The target, a DUF4259 domain-containing protein: MGAWGTGIFENDDVLDWKADLLDSDDIELIEETIEEVLEEEYIDSDLASNALGAIEILAALQGSPGKEIMNNRSNTEDLYDWIDKHKGKGKKLISKAKRAVKKIKKDSELKELWEESEEYSICLNTIEDLENRL

The starting binder, a nanobody: QVQLVESGGGLVQAGGSLRLSCAASGFTGSIDAVWWYRQAPGKEREWVAAIRTDTGRTWYADSVKGRFTISRDNAKNTVYLQMNSLKPEDTAVYYCNVLEDTSGDDGNHYWGQGTQVTVSA

The two are predicted to dock like this:
Amino acid sequence: MGAWGTGIFENDDVLDWKADLLDSDDIELIEETIEEVLEEEYIDSDLASNALGAIEILAALQGSPGKEIMNNRSNTEDLYDWIDKHKGKGKKLISKAKRAVKKIKKDSELKELWEESEEYSICLNTIEDLENRL
Amino acid sequence: QVQLVESGGGLVQAGGSLRLSCAASGFTGSIDAVWWYRQAPGKEREWVAAIRTDTGRTWYADSVKGRFTISRDNAKNTVYLQMNSLKPEDTAVYYCNVLEDTSGDDGNHYWGQGTQVTVSA
């Protein structure tokens, strides 16, 4: 996993996923990513990382953005125009997003990788902050 | 018709305070969230603060945390940004953006025209 920090947007997987989102005119990729988490028996770290990014963006669309979107300009400032264009979209996805976050937090390859690191509590706090903003 | 009226900007000395208002009217749905943005000349727009008006939860950019306070008066459909300990780098046009919750699948959002804040050294 090409990660350089504990933030949701601090890895190569989510940044590649984000590039695909920025090429789109709708929130379909966000919805598809969330639904894939809910459908898969095993959530690998790529899917988990992409879904957390999708859900952070979804929270921002609902007026509840996180610290990374607010302040980590190098990884997220390219999202600002896209978020502003699509604000308010995806309200119906919030319940699915809550379920997806809980699933990733409880049982995923990403959780397993965090448990092997000294940064587990920081990563968990990041996810719980997102969960609380949904 | 939806109206957003920002006010409260002006010229202030460093260390001073201003209170911005974003008054909203003409909405058919409830107002779910309000964001304050700012944009200085020649710089990218940046997010400053946000409030969920239904819950009262607030969020702040690190650059303003501890100095700015966002609050609401739901009876007046108005959101405030109290700006204390102002610095020259806070000089910008400040905009509000309002997220309206509708009965549909998606909410609507609206921008105000902006109010100028100038902080002199």

The site spans helices and loops. The target offers a patch around Q62, G63 and P65, an acidic D84, and a lysine-rich stretch from K87 to K92 that meets the binder's CDR3 loop. Numbering runs sequentially along each chain, not by an antibody scheme. Every structure and binding effect here comes from computation, not experiment. Each mutant is compared with its parent, the best design so far.

What happens with W35L, W59Y and L99H in the binder?

Prediction: Binding is expected to weaken greatly. In the parent, W35 lies against target A60, G63, P65 and K87, W59 against S64, M70 and R133, and L99 against Q62. The mutant cannot be placed reliably. Shrinking W35 may cost coverage, but no mutation is isolated.

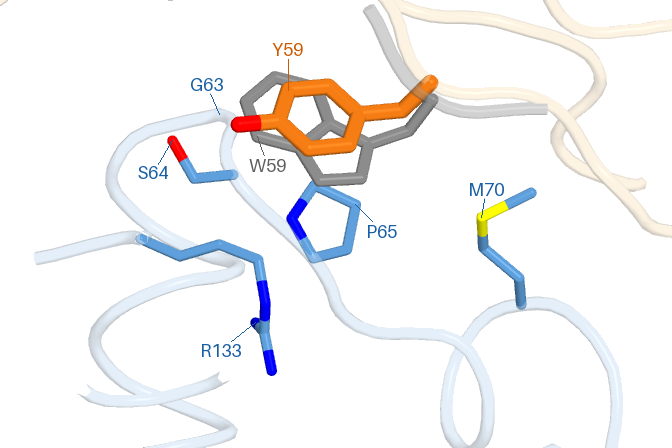
W59Y, overlaid on the parent's pose near target S64, M70 and R133, with the old side chain gray, the new orange and the target blue. Throughout, dashed lines are the polar contacts of just the one model drawn; the text counts only contacts that most of the models share.

How about R52T with H109S?

Prediction: The pair is computed to be unfavorable. Binder R52 and H109 hydrogen-bond to the backbone of target Q62 and D84, respectively. Shorter side chains may not reach, though the new pose is uncertain.

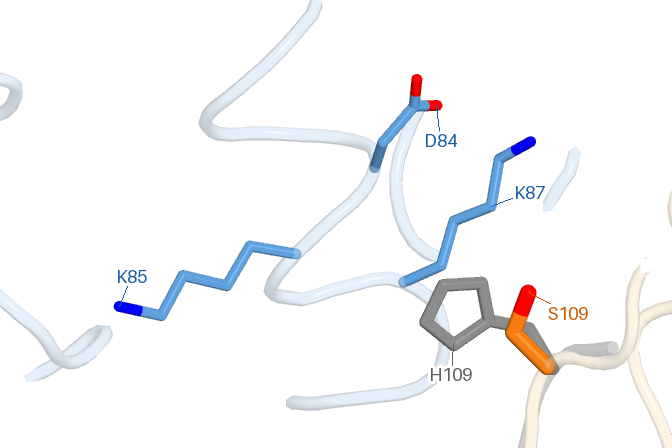
H109S beside target D84 and K87.

What do R52Y, L99A and G104S do?

Prediction: They are predicted to be very harmful. Binder R52 and L99 both meet target Q62, while G104 only grazes K91. No dependable pose emerges, perhaps because both Q62 contacts are disturbed.

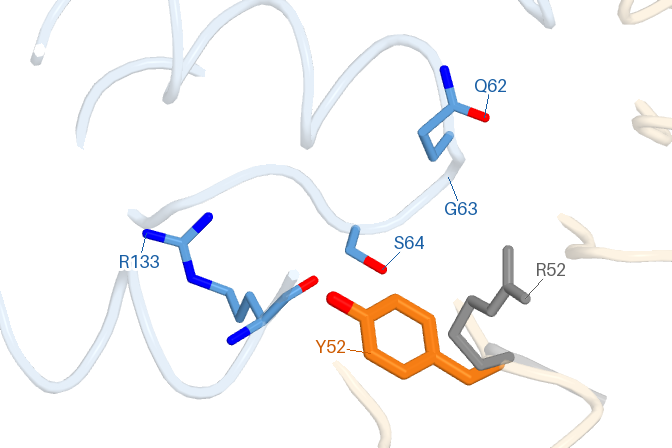
R52Y on the parent's pose, near target Q62 and G63.

And R52H with D106S?

Prediction: This is expected to be a much weaker binder. Binder D106 rests against target K89 and hydrogen-bonds to the G90 backbone. Shortening it and R52 could cost backbone bonds in separate places, but the mutant's placement is unresolved.

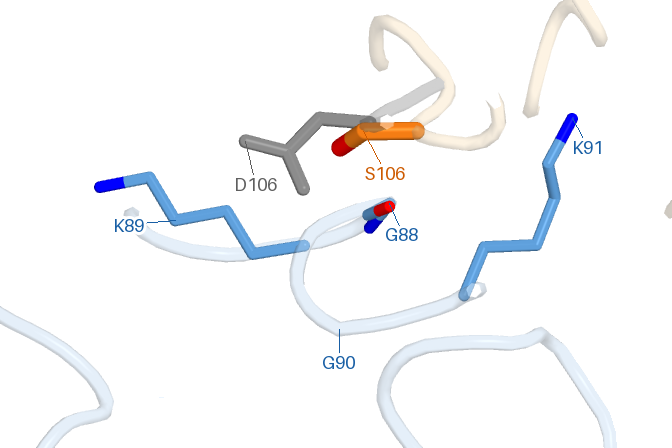
D106S on the parent's pose, near target K89 and G90.

What does W59Q do alone?

Prediction: It is predicted to strengthen binding, and this mutant becomes the parent. The CDR2 glutamine keeps target S64 but gives up M70 and R133. Elsewhere, binder D32 and D62 gain salt bridges to target K91 and R73, and A50 meets P65, while binder T102 and W111 lose contacts. Less bulk may let the nanobody settle differently.

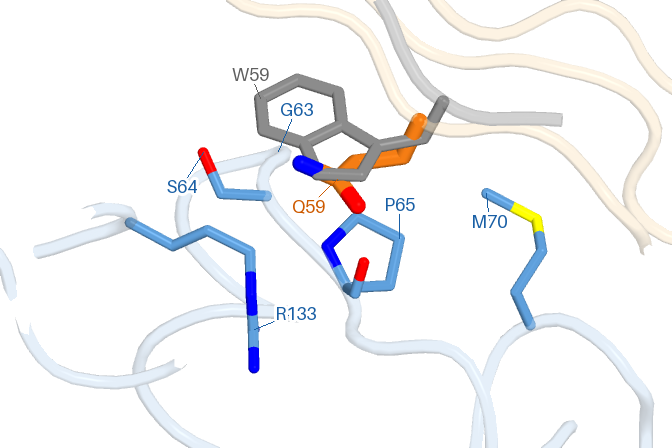
W59Q among target S64, M70 and R133.

Does D105T in CDR3 matter?

Prediction: It is computed to be about neutral, and the parent stays. Here the aspartate only brushes target K91 and K92, and threonine finds no steady partner, so there seems little to lose.

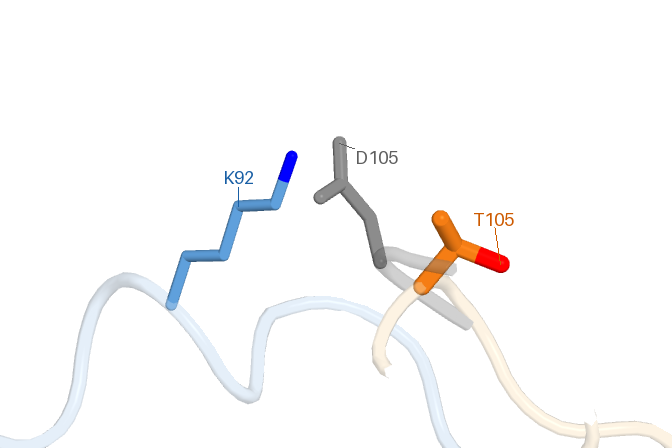
D105T near target K92.

What about Q59W with D106Y?

Prediction: The combination is computed to be strongly unfavorable. Bulk returns beside target S64, and a ring replaces the acid beside K89. Either could contribute, and there is no trustworthy pose to consult.

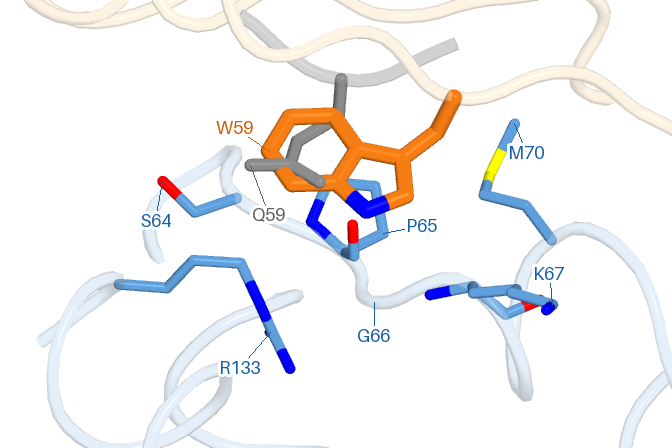
Q59W near target S64, P65 and M70.

How does D101E fare?

Prediction: It is predicted to be harmless, but brings no gain and is not kept. Either acid forms a salt bridge with target K91, suggesting that charge matters more than length, although binder D32 loses its own bridge to that lysine.

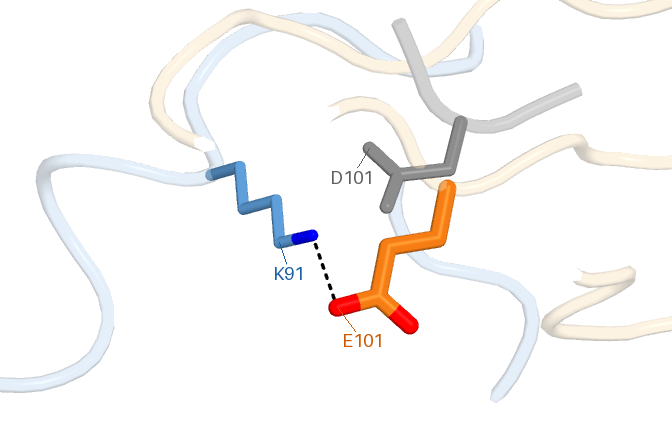
D101E beside target K91.

What follows from L99Y?

Prediction: It is predicted to weaken binding. This CDR3 leucine touches target Q62 and G88, whereas tyrosine retains only G88. Its ring or its hydroxyl may fit poorly.

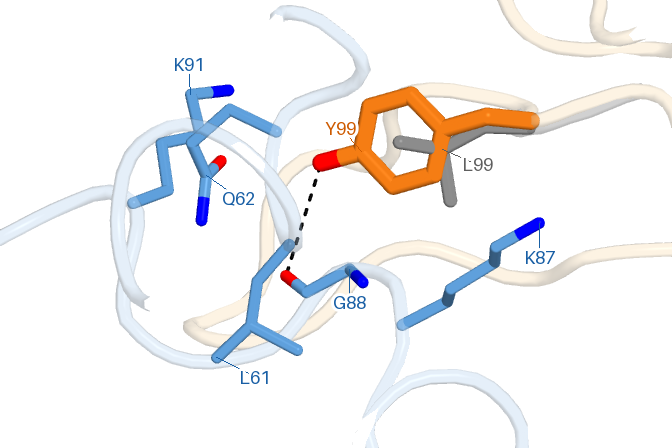
L99Y among target Q62, K87 and G88.

What if D32A, R52Y and D105K come together?

Prediction: A far weaker binder is expected, with no reliable pose. The mutations remove an acid paired with target K91, replace the arginine bonded to Q62, and put positive charge near K91 and K92. Any of these could hurt.

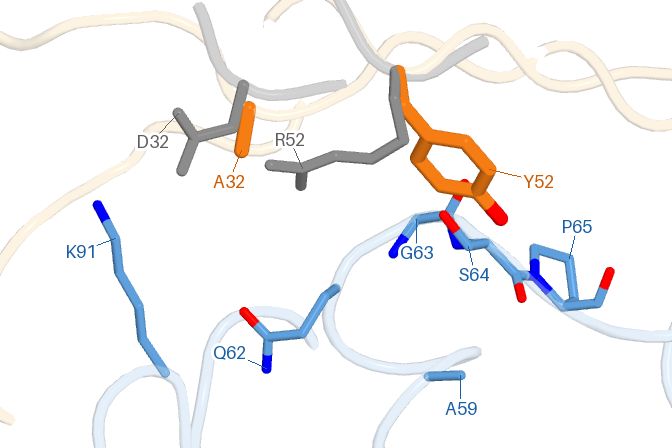
R52Y and D32A on the parent's pose, near target Q62 and K91.

And L99R alone?

Prediction: It is computed to be highly unfavorable. Leucine's contacts with target Q62 and G88 give way to an uncertain pose. A long cation may be poorly tolerated so near target K87.

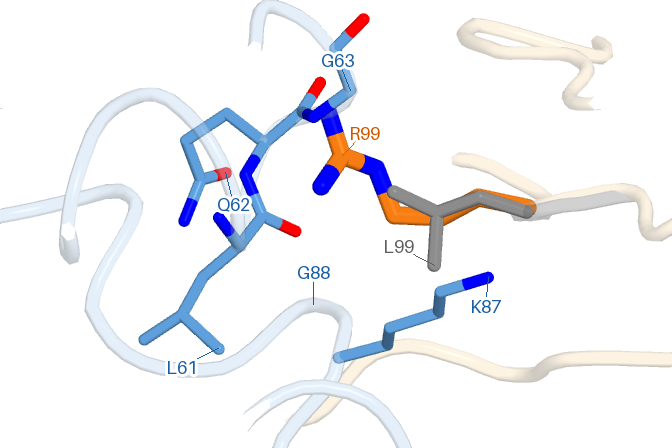
L99R on the parent's pose, near target Q62 and K87.

What does Q59W do alongside D101E?

Prediction: Binding is predicted to weaken sharply, and the mutant cannot be positioned with confidence. Since D101E alone is tolerated, suspicion falls on tryptophan beside target S64. Yet the starting design accommodates W59, so the contacts do not explain the size of the loss.

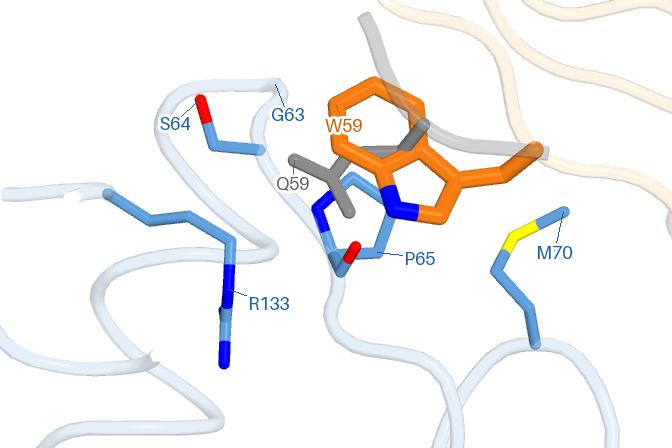
Q59W near target S64, M70 and R133.

How do Q59D, D101E and D105E compare with the parent?

Prediction: They are predicted to be harmful. Binder E101 keeps the bridge to target K91, and E105 skims K92. But D59 loses target S64, only grazing P65 and M70, and binder D62 loses its bridge to R73. Aspartate may suit position 59 poorly, though it is not tested alone.

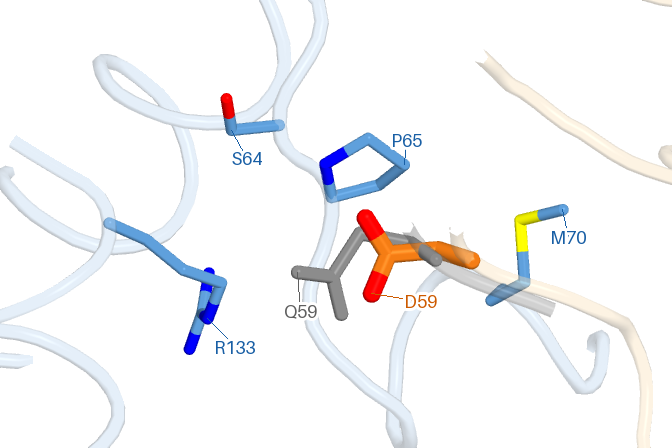
Q59D near target S64, P65 and M70.

What comes of W35P, R52T and R57D?

Prediction: Much weaker binding is expected. In the parent, W35 covers target G63 and K87, R52 bonds to Q62, and R57 pairs with D129 while lying near R133. The new pose is undetermined. Proline may distort the binder's strand, outweighing any relief of repulsion from target R133.

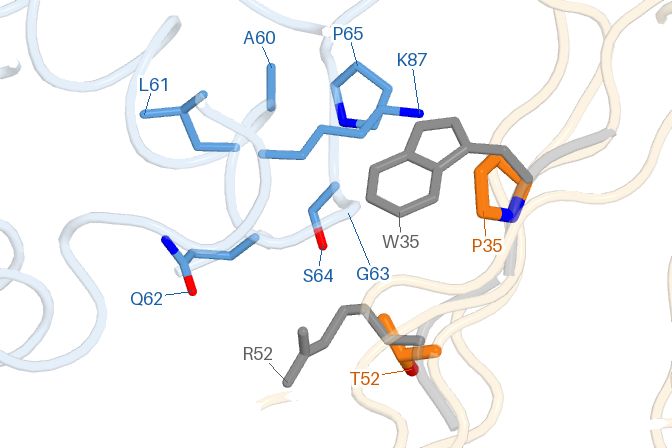
W35P and R52T on the parent's pose, near target Q62, G63 and K87.

What about N97D with H109V?

Prediction: The pair is computed to be favorable and enters the parent. Binder position 97 trades a hydrogen bond to target K87 for a salt bridge, despite the nearby negative charge of D84, and valine preserves histidine's contact with K87. Binder R45 gains a bridge to target D81, while binder Y37 loses its hydrogen bonds and D32 its bridge. The new charge pairs plausibly help, but neither mutation is isolated.

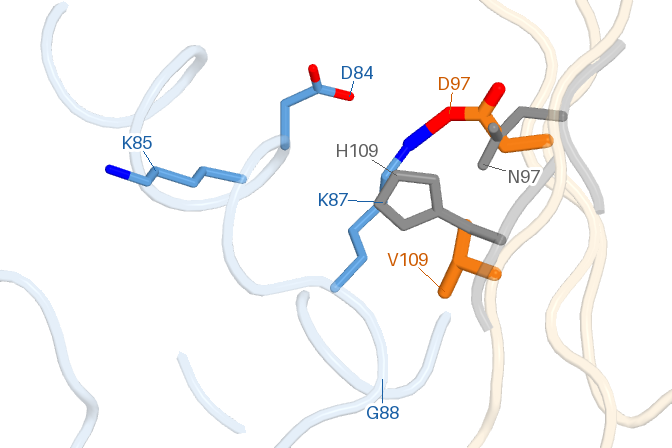
H109V and N97D around target D84 and K87.

Where do D105Q and V109E lead?

Prediction: They are predicted to weaken binding greatly. In this parent, D105 forms a salt bridge with target K92. In the mutant the pose shifts: E109 leaves K87 to pair with K92, and Q105 only brushes target S95 and R99. Binder R45, W47 and Q59 lose contacts, so the new bridge seems to come at the wider interface's expense.

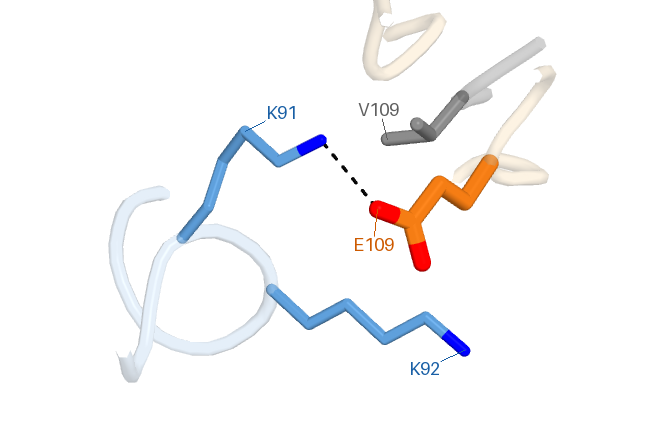
V109E near target K91 and K92, with the parent laid onto the new pose.

What does L99F do?

Prediction: Binding is computed to be essentially unchanged, so the parent stays. Phenylalanine keeps target Q62 and adds G63 and K87, and binder A33, W35 and T102 gain contacts. However, binder R52 and R57 lose hydrogen bonds to the target backbone, which may cancel the gains.

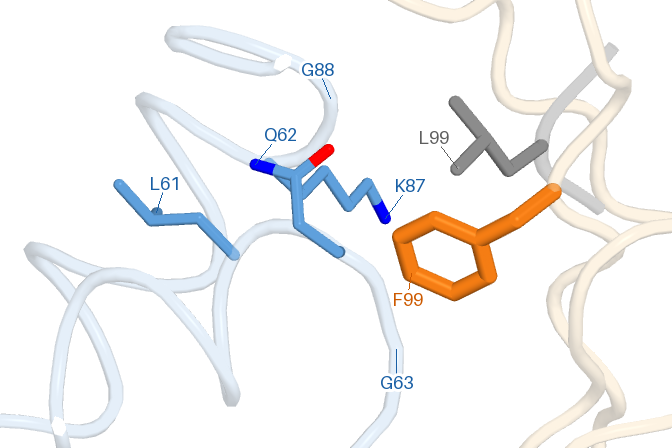
L99F among target Q62, G63 and K87.

And D32Y, L99F and G107L together?

Prediction: They are predicted to be helpful, and all are kept. Binder L107 retains glycine's backbone hydrogen bond to target G88 while adding contact with Q62, G88 and K91. F99 lies against Q62, G63, K87 and G88, and Y32 only grazes Q62. Binder R52 again loses its Q62 bond. Since L99F alone is neutral, the leucine is a plausible contributor, perhaps together with the ring, but Y32 cannot be excluded.

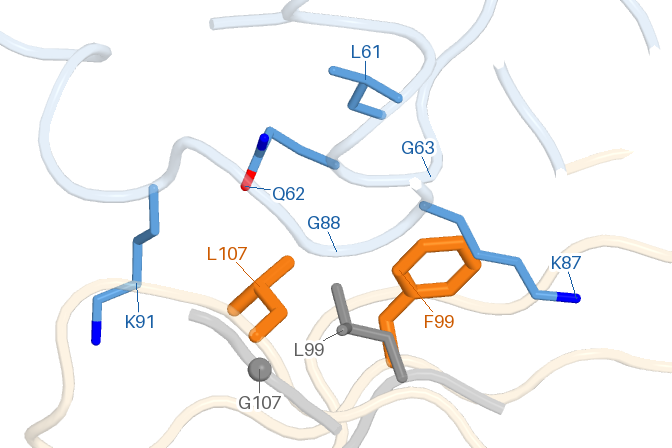
L99F and G107L near target Q62, G88 and K91.

This last mutant is the best overall, expected to be a much stronger binder than the start, with a confidently modelled interface. It carries D32Y, W59Q, N97D, L99F, G107L and H109V: QVQLVESGGGLVQAGGSLRLSCAASGFTGSIYAVWWYRQAPGKEREWVAAIRTDTGRTQYADSVKGRFTISRDNAKNTVYLQMNSLKPEDTAVYYCDVFEDTSGDDLNVYWGQGTQVTVSA

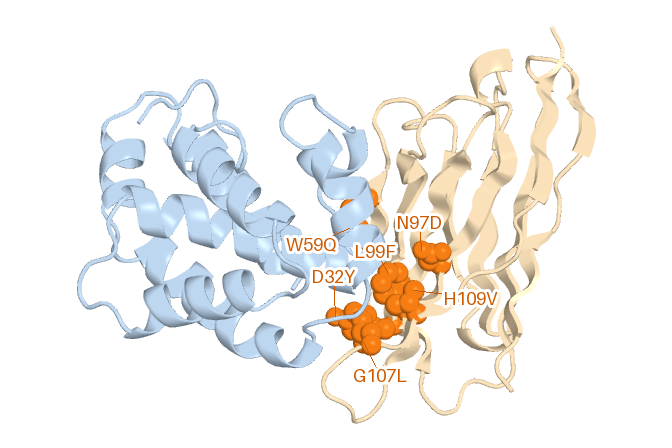
The final complex, with the target pale blue, the binder pale orange and the changed side chains as orange spheres.

What, then, does this target want? The predictions favor an acidic CDR3 facing its lysines: D97 at K87, aspartate or glutamate at 101 for K91, and D106 beside K89. They also favor nonpolar side chains at binder 99, 107 and 109, in combination, over target Q62, K87 and G88. Glutamine is preferred to tryptophan at binder 59. The best model retains W35 and W47 for broad contact, R45 for target D81 and D84, and R52, now bonded to the R133 backbone.

The predictions discourage arginine or tyrosine at binder 99; because phenylalanine is tolerated in a later parent, tyrosine's trouble may be its hydroxyl. On the less direct evidence of combined mutations, they also argue against replacing binder W35, R52 or D106, and against an acid at 59 or 109. A new charge pair appears most useful when the rest of the interface can stay in place.